# Fitting a minibinder to a response regulator's receiver domain

Exposed hydrophobic side chains give a binder something to grip, but when charged groups lie among them, covering the greasy surface also risks stripping water from the charges. That was the problem posed by this site on a response regulator receiver domain-containing protein from Roseobacteraceae.

The target's sequence: MANDLAGRTVLLVEDEFLVRLDLSWLLEEHGATVVSAGDLAEGLGHADGAWDVALLDVRLPDGDVFPLAEKLAERSVPLVFHSGHARLERLQRRFPGATILAKPSRNEVLVRTLASQAV

The starting design, an 86-residue minibinder: SDLSEKEMAEFVKANKEIFKGMLKAMKEAAKEEGADSPEAYEEIFEEEFEEFGIGDLYKESFGKEISKKDYKKLKKAFVAVLEYRQ

The predicted pose of the binder on its target:
């Protein structure tokens, strides 16, 4: 029941609507303000926001998340990729400061990871 | 007609405590049964959908019985949560 994310604003990009809601509820229970997007186009509309950390699914229905991730990285937003993807080295090379979480992830690991990366 | 994903998401969001309770019950059932497959998660969804009265809730919200397409859409969404979040 910690407020590990108190006062933090999180950008969440996840294409499955219920996964997105479940994650939003979890992060809010830990004190975060969450803004979410269900695809790349919607996420790009939030690229210029003030984010303490971004939690990003890698594969989205309208393309991979990389264009958004690049814009966020240019603004020094910490990135956490939530991925079932096997190509972790490519993600790390393109976004060297990013953290990669494999799916499935436990709630406490996810919250702790976001809290540790948030600026 | 069938709901868009946005309308389905709004329905779930408007009924947050019911759907959070259902997700919790499904996660607990999966753990107790040792379920780790999409097929097992679907069976759990089918049971909890009835137990939580989601069909009646949908009818109250939209004035019509849930369609087979919307039912499958909701089932897929719940199974995805169990697959990606433990």
């Amino acid at each position: 029941m910690a407020n590990d994310l108190a006062g933090r604003t999180v950008l969440l990009v996840e294409d499955e609507f219920l996964v997105r809601l479940d994650l939003s509820w979890l992060l809010e229970e830990h004190g975060a303000t969450v803004v979410s997007a269900g695809d790349l186009a919607e996420g790009l509309g939030h690229a210029d926001g003030a984010w303490d950390v971004a939690l990003l699914d890698v594969r989205l229905p309208d393309g991979d998340v990389f264009p958004l991730a690049e814009k966020l990285a240019e603004r020094s937003v910490p990135l956490v990729f939530h991925s079932g993807h096997a190509r972790l080295e490519r993600l790390q090379r393109r976004f060297p400061g990013a953290t990669i979480l494999a799916k499935p992830s436990r709630n406490e690991v996810l919250v702790r990871t976001l809290a540790s990366q948030a600026v | 007609s069938d709901l868009s994903e946005k309308e389905m998401a709004e329905f779930v969001k408007a009924n947050k405590e019911i759907f959070k309770g259902m997700l919790k019950a499904m996660k607990e059932a999966a753990k107790e049964e040792g379920a780790d497959s999409p097929e097992a998660y679907e069976e759990i969804f089918e049971e909890e959908f009835e137990e939580f009265g989601i069909g009646d809730l949908y009818k109250e919200s939209f004035g019509k019985e849930i369609s087979k397409k919307d039912y499958k859409k909701l089932k897929k969404a719940f199974v995805a949560v169990l697959e990606y979040r433990q």

A script made swaps in the binder, and each candidate was compared with the baseline, the best design up to that point. Structures and outcomes alike were computed rather than measured, with each effect read from how a prediction model rated the two interfaces.

## Helix 5 and the tail

The first candidate combined Tyr84Trp and Arg85Gln. Tyr84, at the end of the binder's helix 5, had rested against the target's Lys103. Arg85, in the tail beyond it, had formed a salt bridge with target Asp22, touched Leu23 and hydrogen-bonded to Asn107.

Predicted binding was essentially unchanged, and the baseline stayed. The tryptophan reached target Val19, Leu23 and Leu110, hydrogen-bonded to Glu14 and His82, and made a backbone hydrogen bond with Ser105. The glutamine kept only the Asn107 bond, so gains and losses may have cancelled.

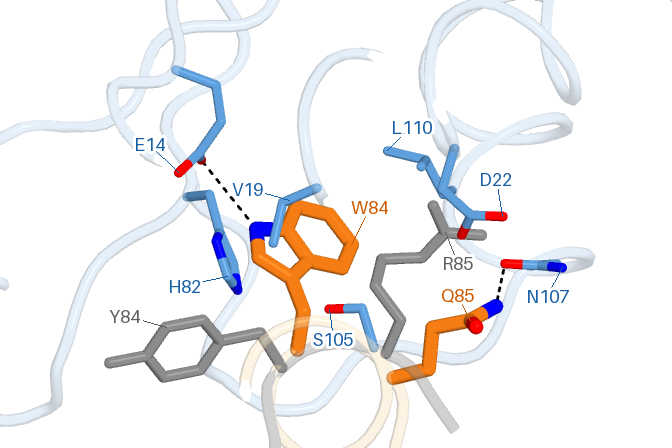
Tyr84Trp and Arg85Gln near target Glu14, Asp22, His82 and Asn107, with old side chains in gray, new ones in orange and target residues in blue. Dashes in these pictures mark polar contacts in a single prediction; the text goes by what most predictions agree on, which may be fewer bonds.

Next, Tyr84Asp replaced the ring beside target Lys103, while Leu23Val shortened a helix 2 residue that had grazed target Leu18 and Asp22. The pair scored about level with the baseline. Asp84 gained a salt bridge to Lys103 and the backbone bond to Ser105, perhaps offset by its closeness to the target's negative Glu14. Binder Lys27 also lost its bridge to Asp22.

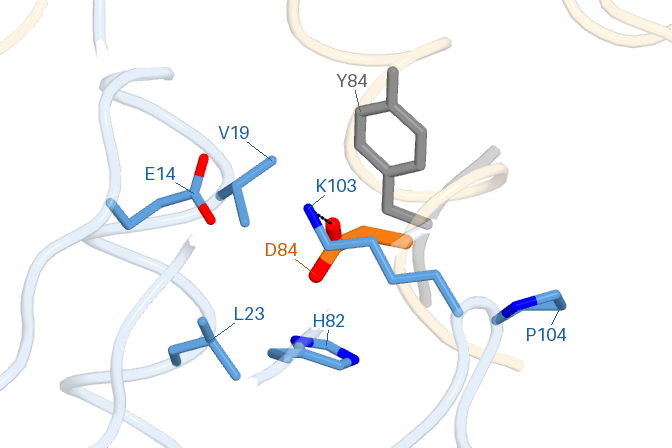
Tyr84Asp among target Glu14, Val19 and Lys103.

Val81Leu enlarged a helix 5 residue seated against target Leu18, Val19 and Asp22. It came with Glu83Tyr, at a position that had only brushed target Pro104. The predicted loss was large. Leu81 kept the same neighbors and Tyr83 found no steady partner, while binder Tyr84 and Arg85 slipped off target Lys103 and Leu23, respectively. Extra bulk at 81 may have displaced the end of the helix.

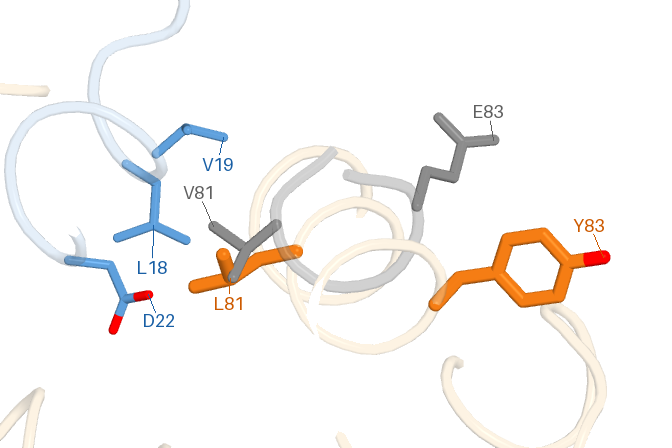
Val81Leu and Glu83Tyr with target Leu18, Val19 and Asp22.

Another candidate joined Lys16Glu, Phe78Tyr, Glu83Met and Arg85Ser. On the target, Lys16 had touched Trp25, Phe78 had met Leu18, Glu83 had skimmed Pro104, and Arg85 had engaged Asp22, Leu23 and Asn107.

The calculation strongly disfavored it. The first three positions kept their partners, with an added hydrogen bond to Trp25, but Ser85 hardly reached the target, and helix 1 contacts with target Phe17 and Leu21 thinned. Both the shortened side chain at 85 and a new acid near target Glu28 were plausible causes.

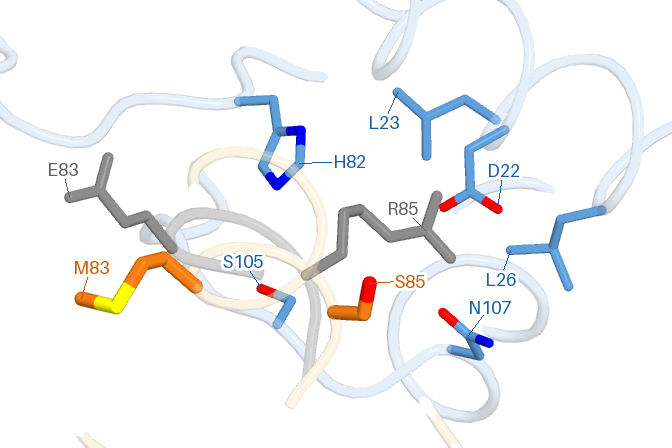
Arg85Ser and Glu83Met with target Asp22, Leu23 and Asn107.

## The outer loops, helix 1 and their neighbors

Asp2Asn and Glu65Pro altered binder loop residues that had no lasting contact with the target. Predicted binding stayed about the same. Neither replacement reached the target, which probably explained the indifference.

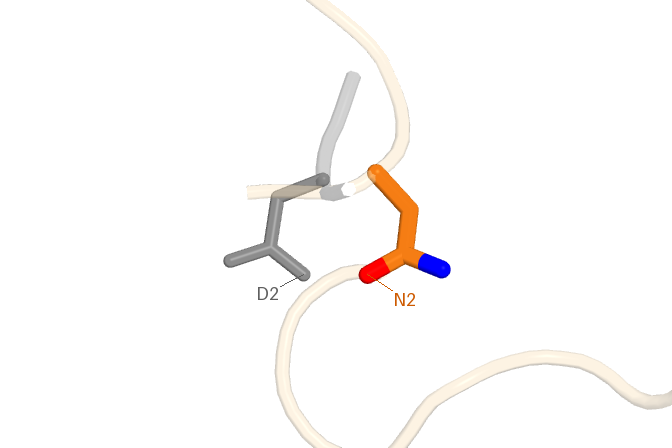
Asp2Asn, with no target residue close enough to be drawn.

Met8Ile and Lys13Leu changed helix 1 residues lying on target Phe17 and Leu21, respectively. With them came Arg85Asn, removing a partner of target Asp22, and Gln86Leu, at a terminus lightly touching target Pro104, Ser105 and Arg106.

There was no clear predicted gain or loss. Ile8 and Leu13 kept their partners, Asn85 hydrogen-bonded to target Ser105 and Asn107, and Leu86 made a backbone bond with Ser105. Binder Glu5 and Val12, however, lost contact with Phe17 and Leu21, respectively, possibly balancing the new bonds.

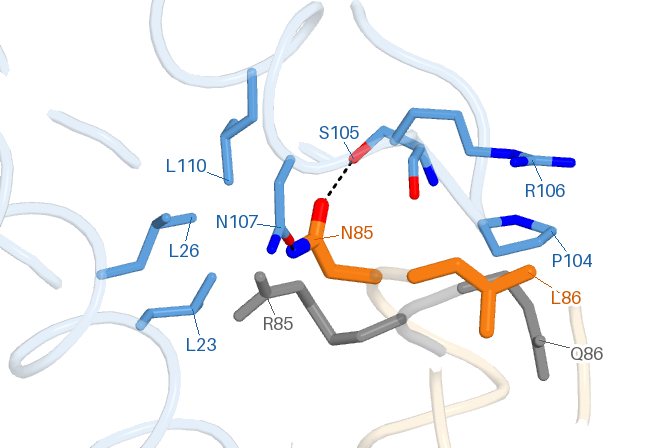
Arg85Asn and Gln86Leu beside target Leu23, Ser105 and Asn107.

Ala9Met lengthened a small residue facing target Phe17, and Lys27Val replaced a lysine paired with target Asp22. This candidate scored alongside the baseline. Met9 still met the ring, while Val27 fell out of contact. Binder Tyr84 gained contacts as Arg85 shed some, so the Lys27 bridge seemed dispensable, at least in this combination.

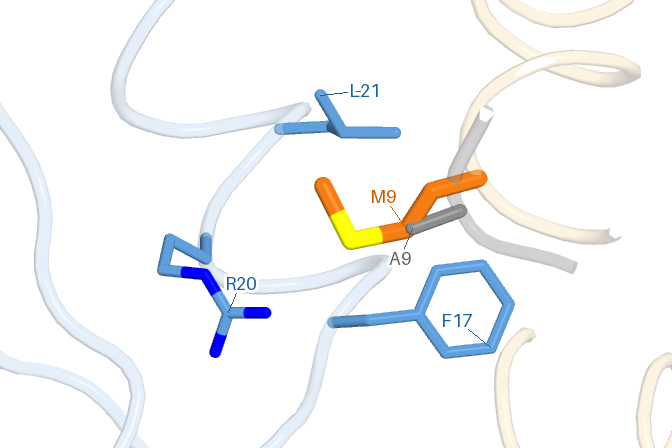
Ala9Met near target Phe17, Arg20 and Leu21.

## Along the target's helix, from Leu18 to Glu29

Lys16His and Val81Tyr put rings where the lysine had touched target Trp25 and the valine had met Leu18, Val19 and Asp22. Predicted binding was sharply reduced. Both kept those neighbors, and Tyr81 even hydrogen-bonded to Asp22, but binder Lys27 lost its salt bridge and Arg85 left target Leu23. As with leucine, a larger residue at 81 may have pushed nearby contacts apart.

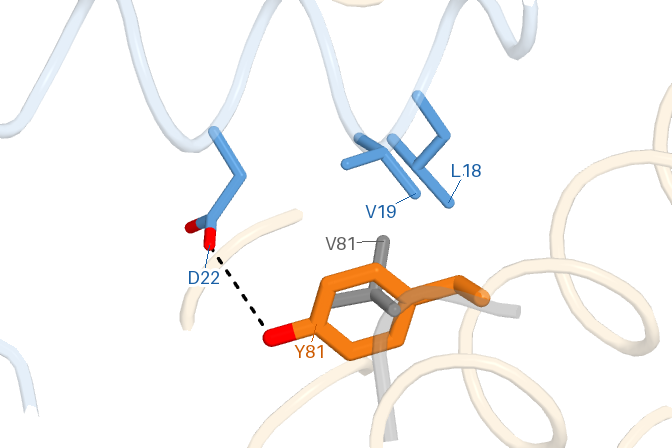
Val81Tyr against target Leu18, Val19 and Asp22.

Lys13Ala, Tyr58Phe, Tyr84Val and Arg85Leu arrived together. Lys13 had lain against target Leu21, Tyr58 had been away from the interface, Tyr84 had touched target Lys103, and Arg85 had spanned Asp22, Leu23 and Asn107.

The candidate scored above the baseline, and all four swaps were carried forward. Val84 contacted target Val19 and Lys103 and made the backbone bond with Ser105, while Leu85 settled against Leu23 and Asn107. Ala13 made only glancing contacts and Phe58 none. Aliphatic side chains at 84 and 85 may have suited this greasy patch well enough to outweigh the lost salt bridge, though no swap was tested alone.

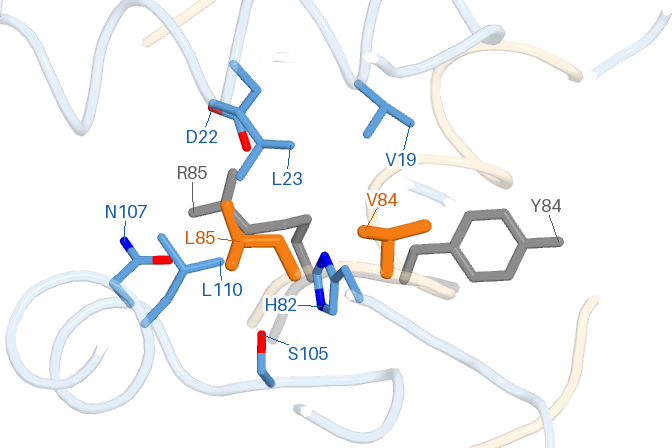
Arg85Leu and Tyr84Val with target Val19, Leu23, Ser105 and Asn107.

On this new baseline, Ala80Tyr enlarged a residue touching target Glu16, and Val84Arg replaced the valine beside target Val19 and Lys103. A large predicted loss followed. Tyr80 reached Val19 as well as Glu16, but Arg84 brought a positive charge close to Lys103, the Ser105 backbone bond vanished, and binder Leu85 lost both partners. Repulsion, crowding or both could have unseated the tail.

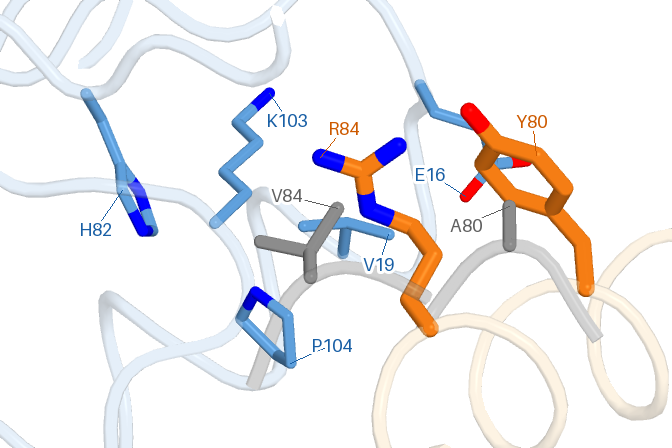
Val84Arg and Ala80Tyr near target Glu16, Val19 and Lys103.

Lys20His changed a helix 2 residue that had leaned on target Trp25 and bridged to Glu29, while Leu85Pro replaced the leucine on target Leu23 and Asn107. The calculation disfavored the pair. His20 kept Trp25 but offered Glu29 only a hydrogen bond. Pro85 moved to target Pro104, and binder Val84 lost its contacts. Proline's restricted backbone may have redirected the tail, a cost that new salt bridges from helix 2 apparently did not repay.

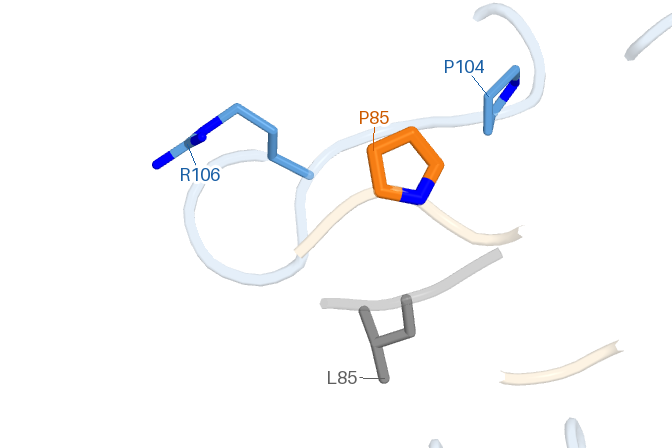
Leu85Pro near target Pro104 and Arg106, with the old binder laid onto the new pose.

## The flanks at Phe17, Lys103 and Trp25

Ala9Gly removed a methyl group resting on target Phe17, and Glu83Asp shortened a side chain at the fringe of target Lys103 and Pro104. Predicted binding was reduced. Asp83 remained peripheral, and Gly9 only grazed Phe17 and Leu21. Glycine probably cost both hydrophobic contact and helix stability, although aspartate is also a poor helix former.

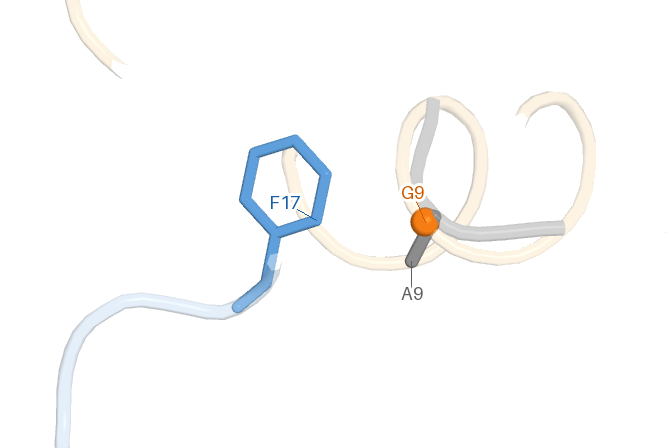
Ala9Gly beside target Phe17.

Glu60Lys reversed a charge away from the interface, and Val84Thr added a hydroxyl beside target Val19 and Lys103. The calculation had no real preference, so neither was kept. Threonine, branched like valine and similar in size, preserved both contacts and the Ser105 backbone bond, suggesting that shape mattered more here than strict hydrophobicity.

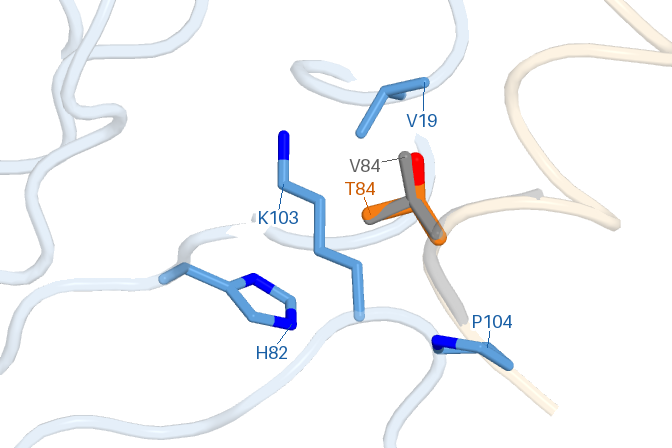
Val84Thr with target Val19, His82, Lys103 and Pro104.

Lys16Asp replaced a lysine lying on target Trp25, and Leu82Phe enlarged a residue just within reach of target Pro104. This pair scored below the baseline. Both kept their contacts, but binder Lys20 lost its bridge to target Glu29, and Leu85 parted from Asn107. An acid at 16 may have been unwelcome near the target's Glu28 and Glu29, as the earlier glutamate had also suggested.

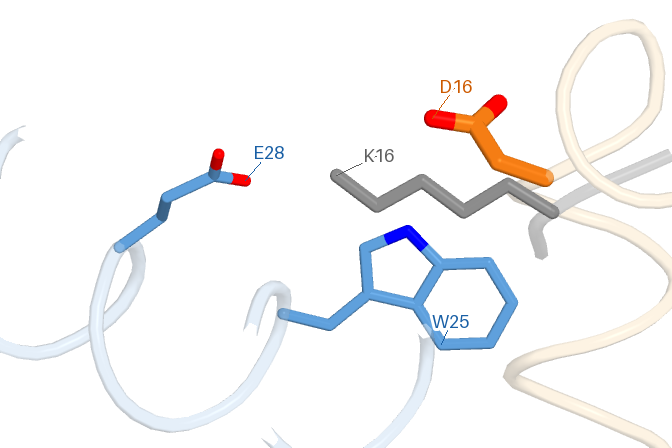
Lys16Asp near target Trp25 and Glu28.

## The Pro104 loop and the helix 2 edge

Val81Leu returned at the position facing target Leu18, Val19 and Asp22, now with Gln86His. In this baseline, Gln86 had rested on target Pro104 and made a backbone bond with Ser105. The candidate scored far below the baseline. The binder could not be placed reliably, so no contacts could explain the result, but every candidate that enlarged Val81 had now suffered a large predicted loss.

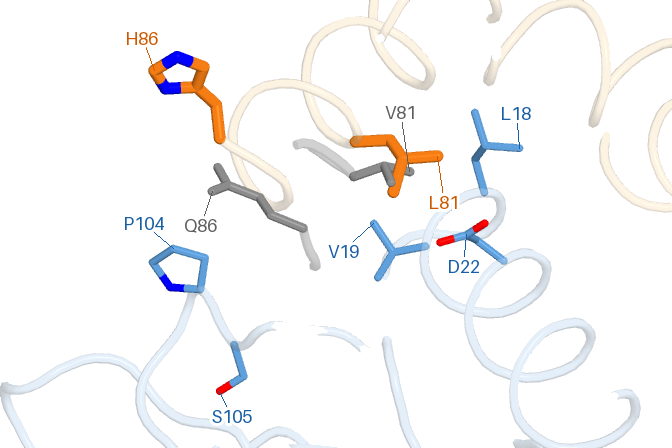
Val81Leu and Gln86His with target Leu18, Val19, Asp22, Pro104 and Ser105.

Gln86Pro changed the same terminal partner of target Pro104 and Ser105, together with Glu33Leu at a helix 2 position outside the interface. Predicted binding improved, and both swaps entered the baseline. Pro86 stayed on Pro104 without the backbone bond, Leu33 made no steady contact, and binder Leu85 lost target Asn107. The contacts did not explain the gain, though a stiffer terminus was one possibility.

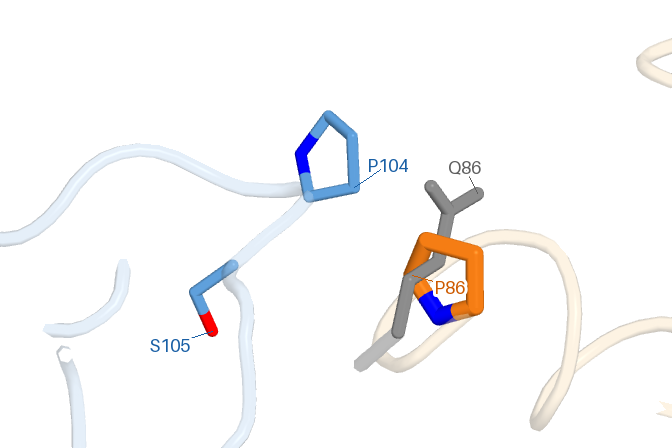
Gln86Pro beside target Pro104 and Ser105.

The next candidate carried Ala9Glu, Lys20Arg, Phe78Met and Pro86Arg. On the target, Ala9 had touched Phe17, Lys20 had met Trp25 and Glu29, Phe78 had covered Leu18, and Pro86 had lain on Pro104.

The result was a predicted loss. All those contacts survived, Glu9 added a salt bridge to target Arg20, and Arg86 regained the Ser105 backbone bond, so the cause was unclear. A charge beside Phe17, or the loss of the aromatic ring or proline, might have been responsible.

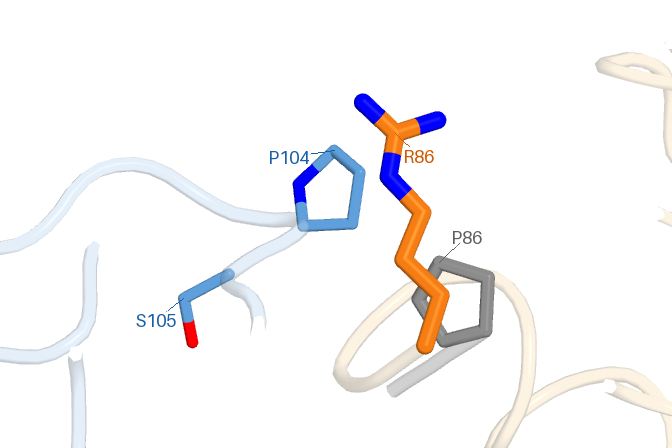
Pro86Arg next to target Pro104 and Ser105.

Lys20Met removed the charge from the residue spanning target Trp25 and Glu29, while Val84Thr revisited the valine at target Val19, Lys103 and Ser105. The calculation disfavored this candidate. Met20 kept Trp25 without the salt bridge, Thr84 retained only Val19, and binder Leu85 left target Leu23. Because threonine had been tolerated earlier, the missing charge was the likelier cause, although the tail's contacts changed too.

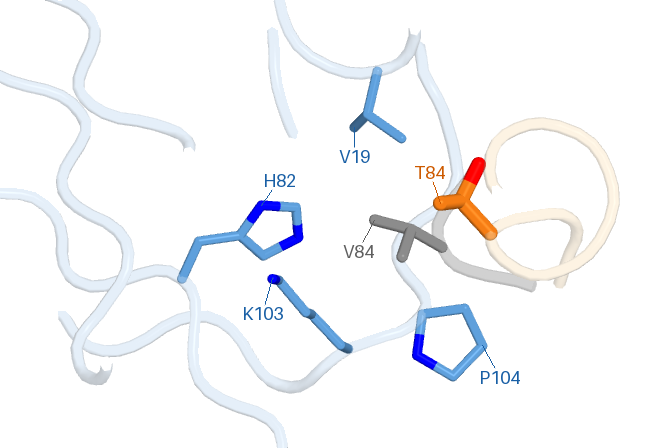
Val84Thr among target Val19, His82, Lys103 and Pro104.

Lys20Arg, at that same Trp25 and Glu29 contact, was paired with Ala80Ile, where alanine now only skimmed target Glu16 and Val19. The calculation favored the pair, and both were kept. The binder's Arg20 preserved the ring contact and salt bridge, and Ile80 lay more fully against Glu16, although binder Val12 lost target Phe17. Isoleucine may have filled spare room, but its effect could not be separated from arginine's.

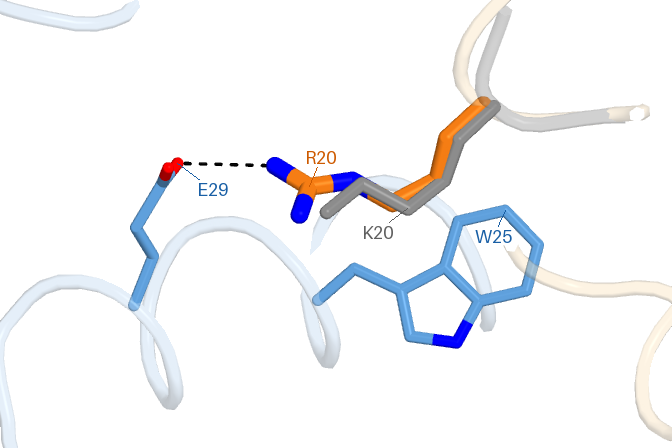
Lys20Arg with target Trp25 and Glu29.

## The whole interface

That candidate was the best overall and scored far above the start. It carried Lys13Ala, Lys20Arg, Glu33Leu, Tyr58Phe, Ala80Ile, Tyr84Val, Arg85Leu and Gln86Pro.

Its sequence: SDLSEKEMAEFVAANKEIFRGMLKAMKEAAKELGADSPEAYEEIFEEEFEEFGIGDLFKESFGKEISKKDYKKLKKAFVIVLEVLP

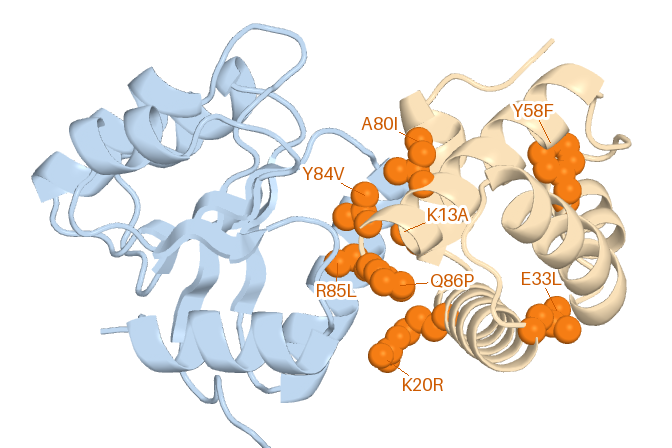
The final complex, with the target in pale blue, the binder in pale orange and side chains that differ from the start as orange spheres.

Because swaps always came in groups, the preferences at single positions remained inferences. The predictions favored a mostly hydrophobic face over target Phe17, Leu18, Val19 and Leu21, supplied by binder Met8, Ala9, Val12, Ala13, Leu23, Ala77, Phe78 and Val81. Position 81 appeared to need a compact side chain, whereas 80 had room for isoleucine.

Along helix 2, they favored long, positive side chains at 16 and 20, able to lie on target Trp25 near its acidic neighbors, with 20 bridging to Glu29. At the binder's far end, they favored a small branched residue at 84 with its backbone bonded to target Ser105, leucine at 85 against target Leu23, and proline at 86 against target Pro104.

The predictions argued against enlarging binder position 81, placing an acid at 16, removing the charge at 20, or using glycine at 9, arginine at 84, or proline or serine at 85. An extra hydrogen bond or salt bridge was no guarantee of better predicted binding, especially when neighboring contacts were lost.